Single edits to a nanobody against a DJ-1/PfpI domain-containing protein

The target is a DJ-1/PfpI domain-containing protein from Actinomycetes.

Target sequence: MSLAQQKVVVLAYSGYQELDFWYPVLRGREEGATVHVVAAAAGAESILGYPVIPDTDAADLDPASVDVIIAPGVAPWDLPQPSGAQVALVTAVHAAGGRVASVGNGASVVAQAIGAQAERVVSADGTNDLAEFFATLRRGV

Starting nanobody, numbered sequentially rather than by an antibody scheme: QVQLQESGGGLVQAGGSLRLSCAVSGIIVSKFNMYWYRQAPGKQRELVAIIVVDDYIYYADSAKGRFTISRDNTKNTVYLQMDNLKPEDTAVYYCNAILGTVDYWGQGTQVTVSS

This is the structural model for those sequences.
């Protein structure tokens, strides 16, 4: 299975790890997925201070239409600080049958939203695993 | 240690109202995300409503405009007010809390809506 014509959501929260965030965004778009970035209305800044502006509010997404939602990691000395809307979106996408994915300590967002032992979860330990992570997303659940 | 106990279910006619309660012990409800799910016979469990620690509230489409989630910190209890009930709302309703990596579920309360 490929990501072509799928809807992918990638969360952004301040401190996001540059590659954990941009790799799935860019690779998904290259494969023909519709990729939405969801952050707080003020946006988010990466570990390096580079801003990203969300293209869609969580409230405007139909969770049943989302095929994959991805929680990237932040700096290893921190933990992600997702907004309530971001957490609720992960829960709602999963409840509607979508897949949930995380990179690095982004796993804490997934655990917060759906628990540690939920079905249809894909995870990568960190940035060095991104190629295999993406290959797993392309193959499906 | 952590226990969730749902109550308030029952039989009600279409158009009626019920208020479900989830009495919680072992945690302070205002410190955690709290969830309502439901499961009808032969169907998958579906999300109904969420109240997040920062007071963000989410409703599934089936619940919007009819259901209200809330919590009462003095009673350590989460509520689901259900108005204008329909036969398709018939299900067992579950309260859920997620604490770090562990999730906790109540035993459920039956809601039956007759036409």
């Amino acid at each position: 299975m490929s990501l072509a014509q799928q809807k992918v959501v990638v969360l952004a929260y301040s401190g996001y790890q540059e590659l954990d965030f941009w790799y799935p965004v860019l690779r998904g778009r290259e494969e023909g997925a519709t990729v939405h970035v969801v952050a707080a209305a003020a946006g988010a800044e990466s570990i390096l201070g580079y801003p990203v502006i969300p293209d869609t509010d969580a409230a405007d997404l139909d969770p049943a239409s989302v095929d994959v939602i991805i929680a990237p990691g932040v700096a290893p000395w921190d933990l992600p600080q997702p907004s309530g809307a971001q957490v609720a979106l992960v829960t709602a996408v999963h409840a509607a049958g979508g897949r949930v994915a995380s990179v690095g300590n982004g796993a804490s967002v997934v655990a917060q939203a759906i628990g540690a032992q939920a079905e249809r979860v894909v995870s990568a330990d960190g940035t060095n695993d991104l190629a295999e992570f993406f290959a797993t997303l392309r193959r499906g659940v | 240690q952590v226990q969730l106990q749902e109550s308030g279910g029952g039989l009600v006619q279409a158009g009626g109202s019920l208020r479900l309660s989830c009495a919680v012990s072992g945690i302070i409800v205002s410190k955690f995300n709290m969830y309502w799910y439901r499961q009808a016979p032969g169907k998958q469990r579906e999300l109904v409503a969420i109240i997040v620690v920062d007071d963000y509230i989410y409703y599934a489409d089936s619940a919007k405009g009819r259901f209200t989630i809330s919590r009462d910190n003095t009673k350590n209890t989460v509520y689901l007010q259900m108005d204008n009930l329909k036969p398709e709302d018939t299900a067992v309703y579950y309260c859920n809390a997620i604490l770090g990596t562990v999730d906790y579920w109540g035993q459920g309360t039956q809601v039956t809506v007759s036409s």

All structures and binding outcomes here are computer predictions, not measurements.

1. The Y58W mutant is predicted to bind more tightly than the starting design. In the binder's CDR2, Tyr58 rests against the target's Pro63 and Ala92. Tryptophan keeps Ala92 and trades Pro63 for Ala88, one helical turn from Ala92. The larger indole probably makes a better cover for these small, nonpolar side chains. This mutant becomes the parent, the best design so far, on which the next edit is made and judged.

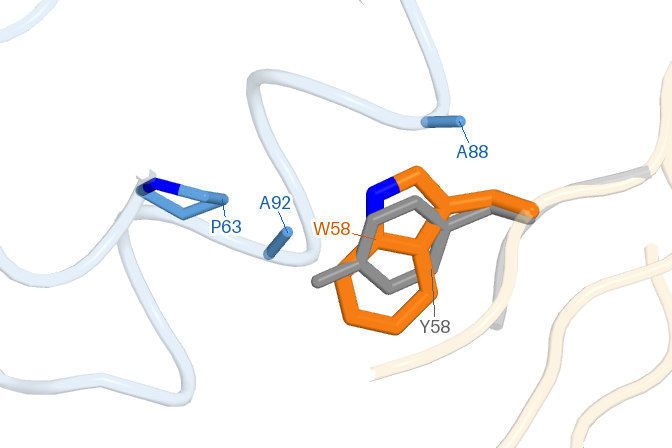
Y58W is shown with the old side chain in gray, the new one in orange, and the target's Pro63, Ala88 and Ala92 in blue. Each close-up shows one of several predicted models, with close polar atoms joined by dashes; only those that persist from model to model count as bonds in the text.

2. With Y56V, predicted binding is greatly reduced. The parent's Tyr56, also in CDR2, lies across Gly84, Ala85 and Ala88 of the target helix. The valine mutant cannot be placed reliably on the target, so there are no new contacts to read. A flat ring suits a surface of glycine and alanine, and valine is probably too short to span it. Tyr56 stays.

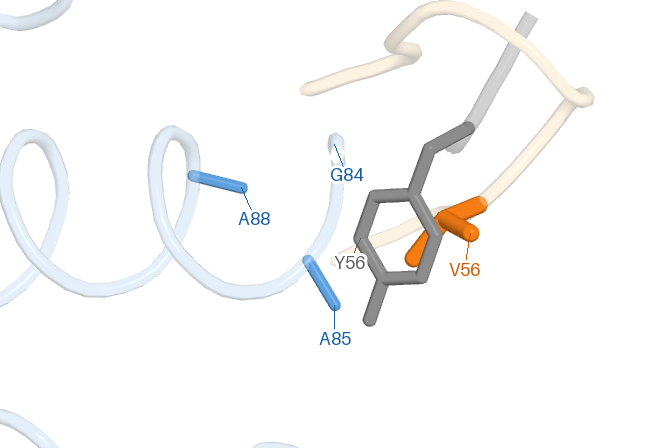
Y56V is shown beside the target's Gly84, Ala85 and Ala88.

3. I98Y, in CDR3, is computed to be strongly unfavorable. Isoleucine and tyrosine both touch the target's Ile114 and Gly115, where a helix gives way to a loop, so the contacts alone do not explain the loss. The rigid ring or its hydroxyl may fit this spot less well than an aliphatic chain does. The parent keeps Ile98.

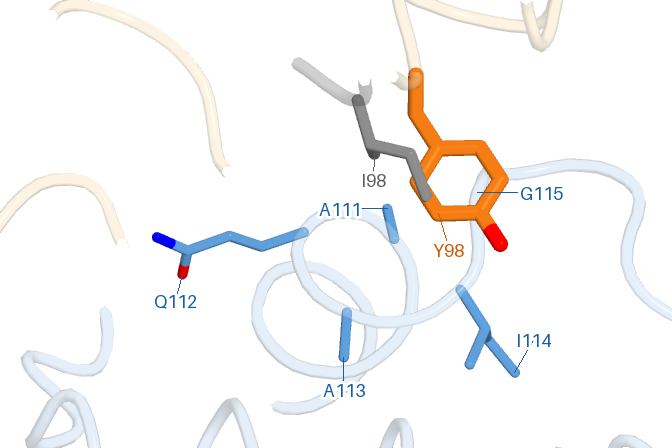
I98Y appears with the target segment from Ala111 to Gly115.

4. N33W, in CDR1, is predicted to destabilize the complex. The binder's Asn33 forms a hydrogen bond to the backbone of target Gln112, whereas tryptophan leans on the target's Gly84, Val87 and Gln112 without that bond. Elsewhere, binder Ile98 and Gly100 gain backbone hydrogen bonds to Gln112, and Ile98 also settles against it. In exchange, binder Tyr35 loses its hydrogen bond to the backbone of target Ala113, and binder Leu47 and Val52 part from target Ala95 and Gly84, respectively. The new contacts apparently fail to repay the loss of the asparagine's bond and the disturbance around it, and the edit is dropped.

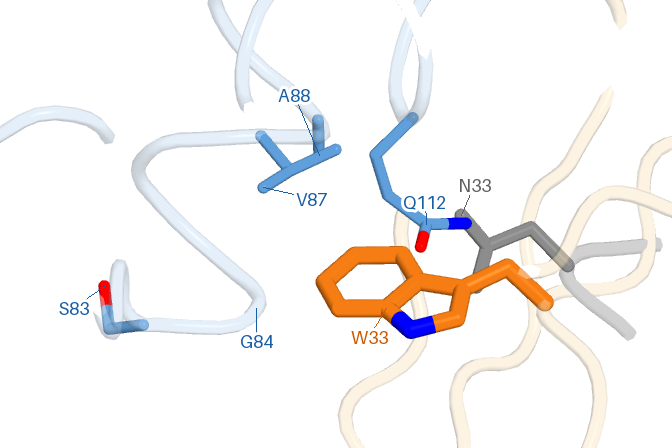
N33W is shown among the target's Ser83, Gly84, Val87, Ala88 and Gln112.

5. The Y56L mutant is predicted to bind far more weakly. The nanobody shifts on the target, and leucine meets target Ala59 instead of the Gly84, Ala85 and Ala88 patch. Binder Asn33 gains a hydrogen bond to the Gly84 backbone, and binder Trp58 reaches target Pro63. However, the binder's Tyr35 and Asp54 lose their bonds to the target backbone at Ala113 and Gly84, and its Leu47 leaves target Ala92. Hydrophobicity alone seems insufficient at position 56, where the shape of tyrosine may help set the whole binding orientation. The parent is retained.

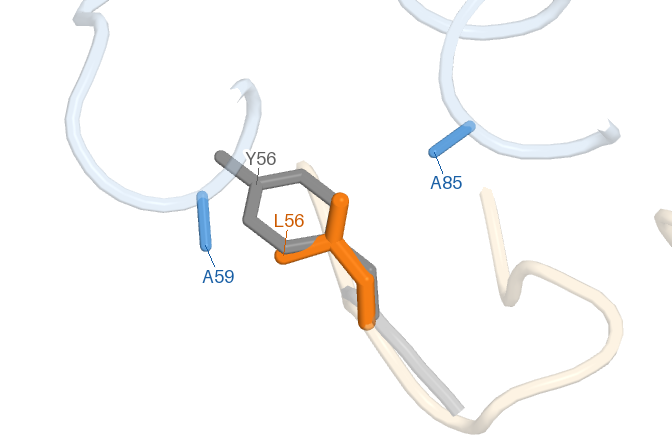
Y56L is shown near the target's Ala59 and Ala85, with the parent laid onto the mutant's pose.

6. N33I sharply reduces predicted binding. No dependable model of the complex emerges, but an isoleucine side chain cannot make the hydrogen bond that binder Asn33 offers to the backbone of target Gln112. Together with the tryptophan result, this suggests that a small polar group serves position 33 better than added nonpolar surface. Asn33 is kept.

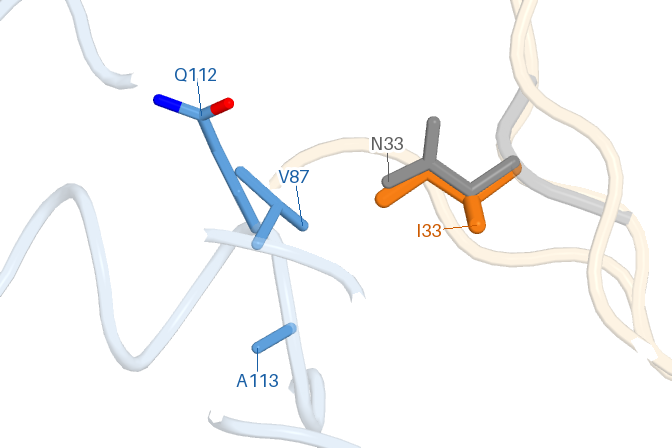
N33I is laid onto the parent's pose, next to the target's Val87, Gln112 and Ala113.

7. D54N, in CDR2, is computed to be highly unfavorable. The binder's Asp54 is hydrogen-bonded to the backbone of target Gly84, while asparagine only grazes that residue. Gly84 lies at the start of a helix, where backbone NH groups lack partners within the helix and a negative charge is often welcome. A neutral amide of nearly the same size is probably a poor substitute for the carboxylate here. The edit is discarded.

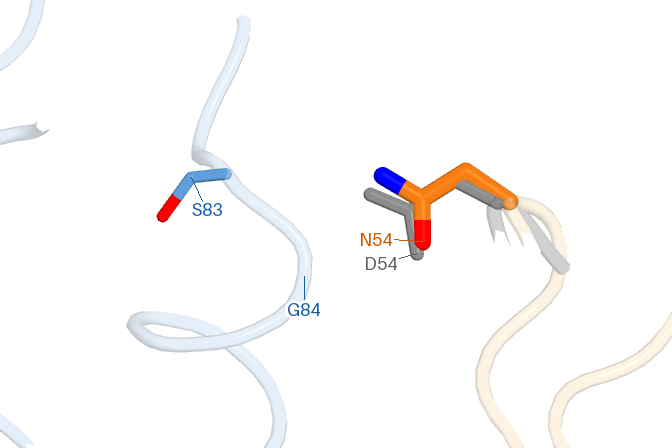
D54N appears beside the target's Ser83 and Gly84.

8. With I98L, predicted binding is improved. Leucine contacts the same target residues as isoleucine, Ile114 and Gly115, and the gain comes even though binder Tyr35 loses its hydrogen bond to the backbone of target Ala113. The contacts offer no clear cause. Moving the side-chain branch one carbon outward may let the same nonpolar volume sit more comfortably at the end of the helix. The new parent carries Trp58 and Leu98.

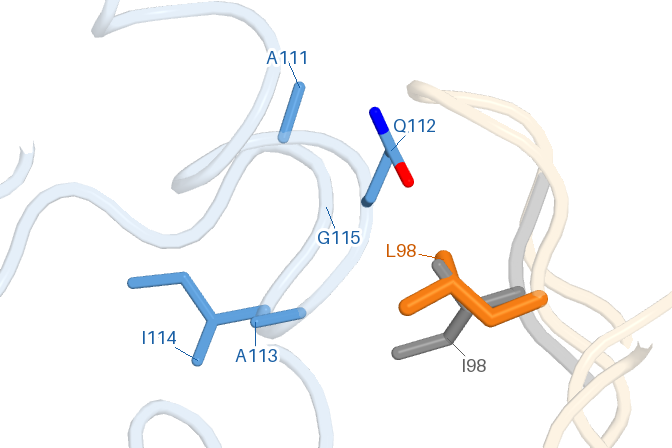
I98L is shown against target residues Ala111 through Gly115.

9. V52T, in CDR2, is predicted to destabilize the complex severely. Threonine touches target Gly84 just as valine does, but binder Asn33 loses its hydrogen bond to the backbone of target Gln112, and binder Trp58 comes away from target Ala88. The edit swaps a methyl for a hydroxyl with little change in shape. A hydroxyl is costly to bury without a partner, which may be enough to unsettle the neighboring contacts. Val52 remains.

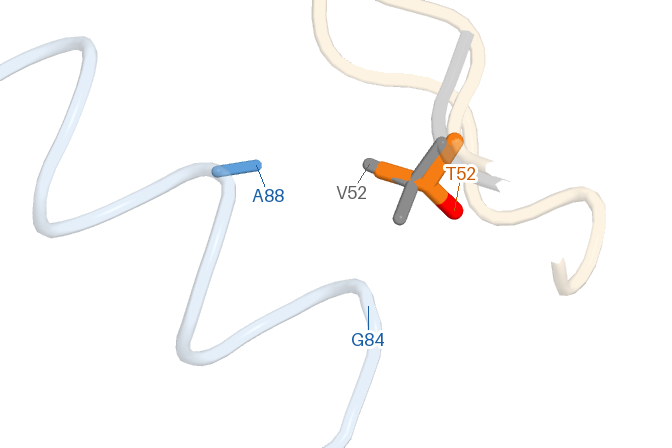
V52T is shown with the target's Gly84 and Ala88.

10. Predicted binding is much reduced by Y56S, and the mutant has no well-defined position on the target. Serine retains a hydroxyl but lacks the ring with which binder Tyr56 covers the target's Gly84, Ala85 and Ala88. A hydroxyl on so short a side chain apparently cannot stand in for tyrosine, and the parent is unchanged.

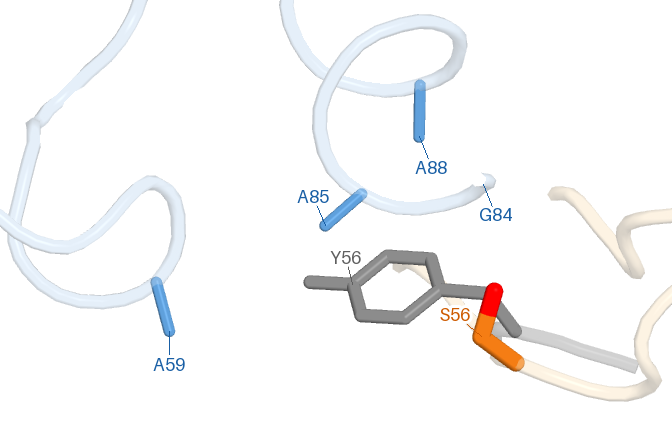
Y56S is laid onto the parent's pose, with the target's Ala59, Gly84, Ala85 and Ala88.

11. The V52H mutant is predicted to bind much more weakly. In the parent, Val52 sits against target Gly84, but with histidine the modelled arrangement is too uncertain to interpret. Contact with glycine means a close approach to the target's main chain, probably leaving little room for a larger, polar ring. Both threonine and histidine point to a need for a compact, nonpolar residue, and valine stays.

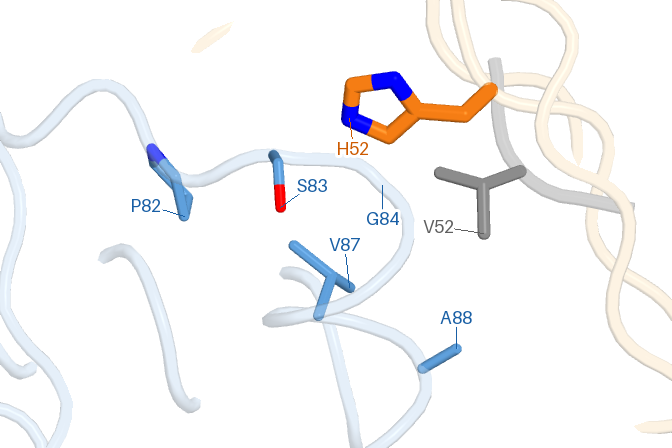
V52H appears with the target's Pro82, Ser83, Gly84, Val87 and Ala88.

12. Y56I is computed to be very unfavorable and yields no trustworthy bound structure. Like valine and leucine, isoleucine is nonpolar but has no flat face to lay over the target's Gly84, Ala85 and Ala88. The agreement among these aliphatic residues suggests that the reach and planarity of binder Tyr56 matter. The edit is not carried forward.

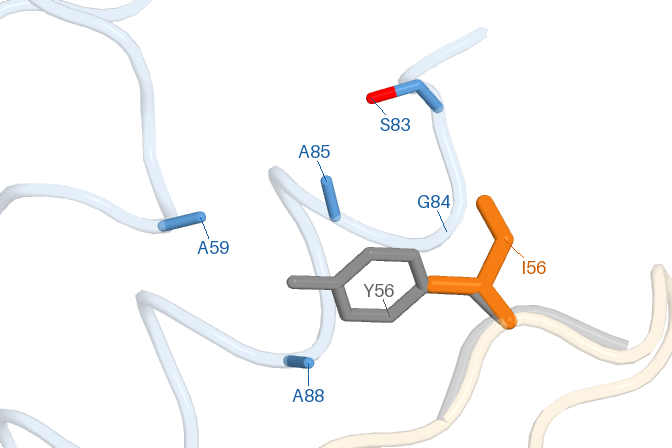
Y56I is placed on the parent's pose, beside the target's Ala59, Ser83, Gly84, Ala85 and Ala88.

13. L98A greatly reduces predicted binding. The parent's Leu98 nestles against target Ile114 and Gly115, while the alanine mutant cannot be positioned with any certainty. A lone methyl group is probably too short to maintain that hydrophobic contact. With tyrosine also disfavored, position 98 appears to call for a medium-sized aliphatic side chain, and Leu98 is retained.

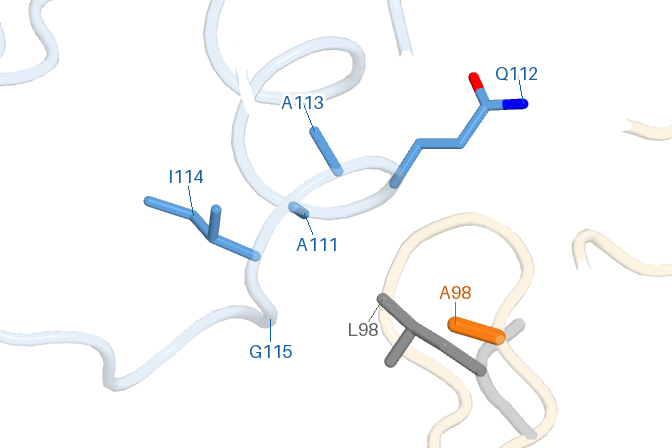
L98A is shown alongside the target stretch from Ala111 to Gly115.

14. Y56D is predicted to destabilize the complex strongly, leaving the binding geometry unresolved. The edit removes the ring that covers the target's Gly84, Ala85 and Ala88 and brings a charge toward this largely nonpolar patch. Compare binder position 54, where aspartate has a backbone partner: the value of a carboxylate seems to depend on exactly where it lands. The parent keeps its tyrosine.

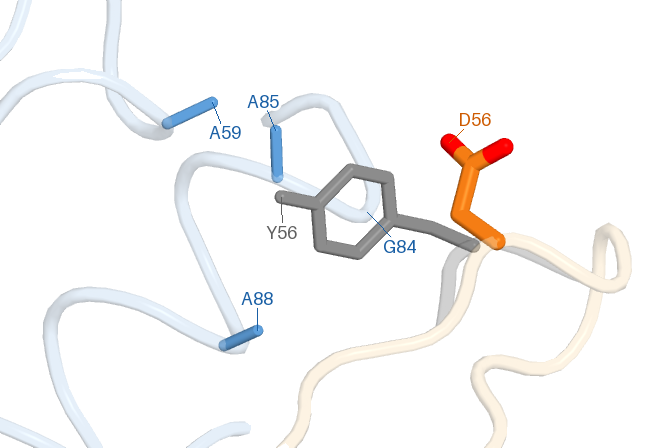
Y56D is overlaid on the parent's pose, near the target's Ala59, Gly84, Ala85 and Ala88.

15. The Y56W mutant is predicted to bind more weakly. The nanobody shifts, and of tyrosine's target contacts tryptophan keeps only Ala88, while reaching target Ala58 and Ala59 and hydrogen-bonding to the Ala58 backbone. Binder Asn33 moves its hydrogen bond from the backbone of target Gln112 to that of target Gly84, against which it now also rests. Binder Asp54 loses its own bond to Gly84, and binder Trp58 exchanges target Ala88 for Pro63. The penalty is milder than for the nonaromatic replacements, suggesting that a ring helps but that indole is too large to preserve the parent's arrangement. Tyr56 is kept.

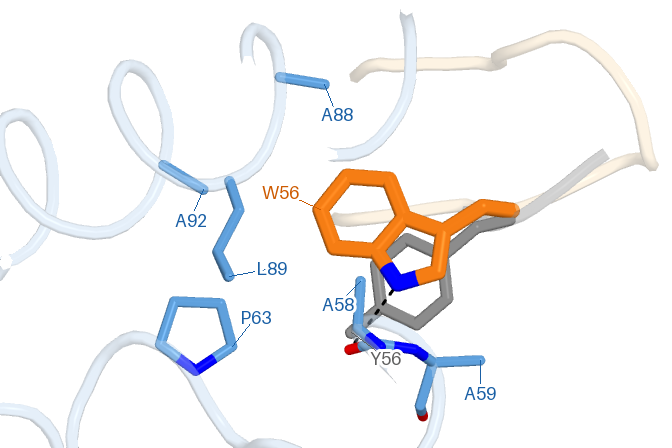
Y56W is shown with the parent laid onto the mutant's pose, among the target's Ala58, Ala59, Pro63, Ala88, Leu89 and Ala92.

16. Y35H, in CDR1, is computed to be favorable. The parent's Tyr35 presses against target Thr91, whereas histidine only brushes it, so added contact does not account for the gain. The tyrosine has already lost its hydrogen bond to the target backbone with I98L, and a smaller ring may relieve crowding or avoid burying an unpaired hydroxyl. This edit is carried forward.

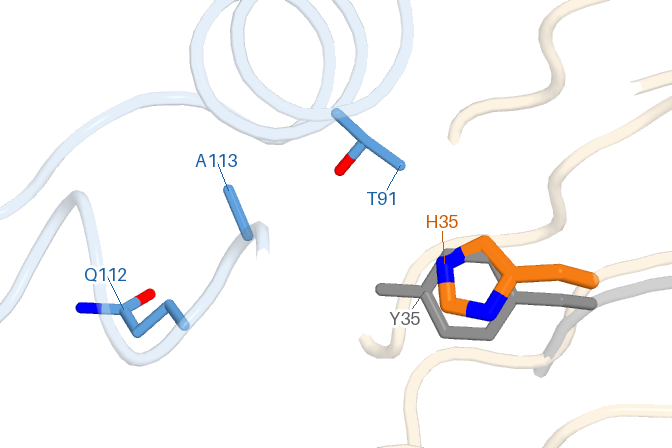
Y35H appears with the target's Thr91, Gln112 and Ala113.

The best design overall is mutant 16, which combines Y35H, Y58W and I98L. It is predicted to bind far more tightly than the starting nanobody, and its interface is modelled with confidence.

Final sequence: QVQLQESGGGLVQAGGSLRLSCAVSGIIVSKFNMHWYRQAPGKQRELVAIIVVDDYIWYADSAKGRFTISRDNTKNTVYLQMDNLKPEDTAVYYCNALLGTVDYWGQGTQVTVSS

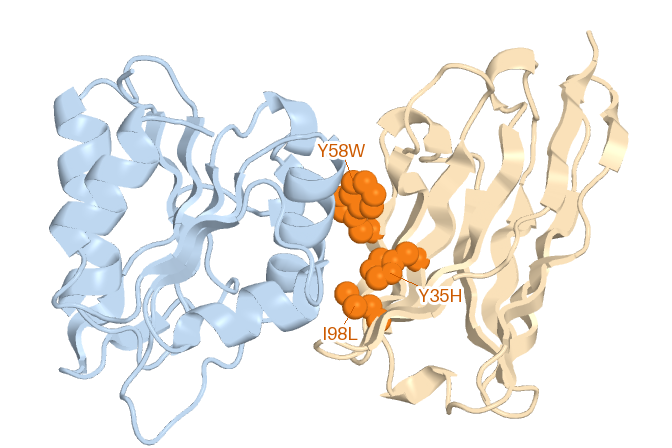
The whole final complex is shown with the target in pale blue, the binder in pale orange, and the side chains changed by Y35H, Y58W and I98L as orange spheres.

Against this target, the predictions favor a binder that covers the small residues of the helix from Gly84 to Ala95 with aromatic faces and compact nonpolar groups. CDR2 does much of this work. Binder position 56 prefers tyrosine over every replacement tried, for the target's Gly84, Ala85 and Ala88. Position 58 does better with tryptophan, which in the final complex touches target Pro63 as well as Ala88 and Ala92, and position 52 favors valine against Gly84. The binder's Leu47 and Ile50 extend this cover around target Thr91, although neither is tested by an edit.

Around the neighboring target helix, the predictions favor leucine at binder position 98, which ends up against Ala113, Ile114 and Gly115, with the untested binder Thr101 on target Ala116. The favored polar contacts go to the target's backbone, from binder Asn33 to Gln112 and from binder Asp54 to Gly84. At binder position 35, histidine is preferred to tyrosine despite making little contact.

The predictions argue against replacing the binder's Tyr56, putting polar groups at 52, neutralizing Asp54, exchanging Asn33 for a hydrophobic residue, and making position 98 either tiny or aromatic. Even edits that nearly preserve shape, such as V52T and D54N, carry large predicted costs, so each side chain needs to match its part of this surface in polarity as well as size.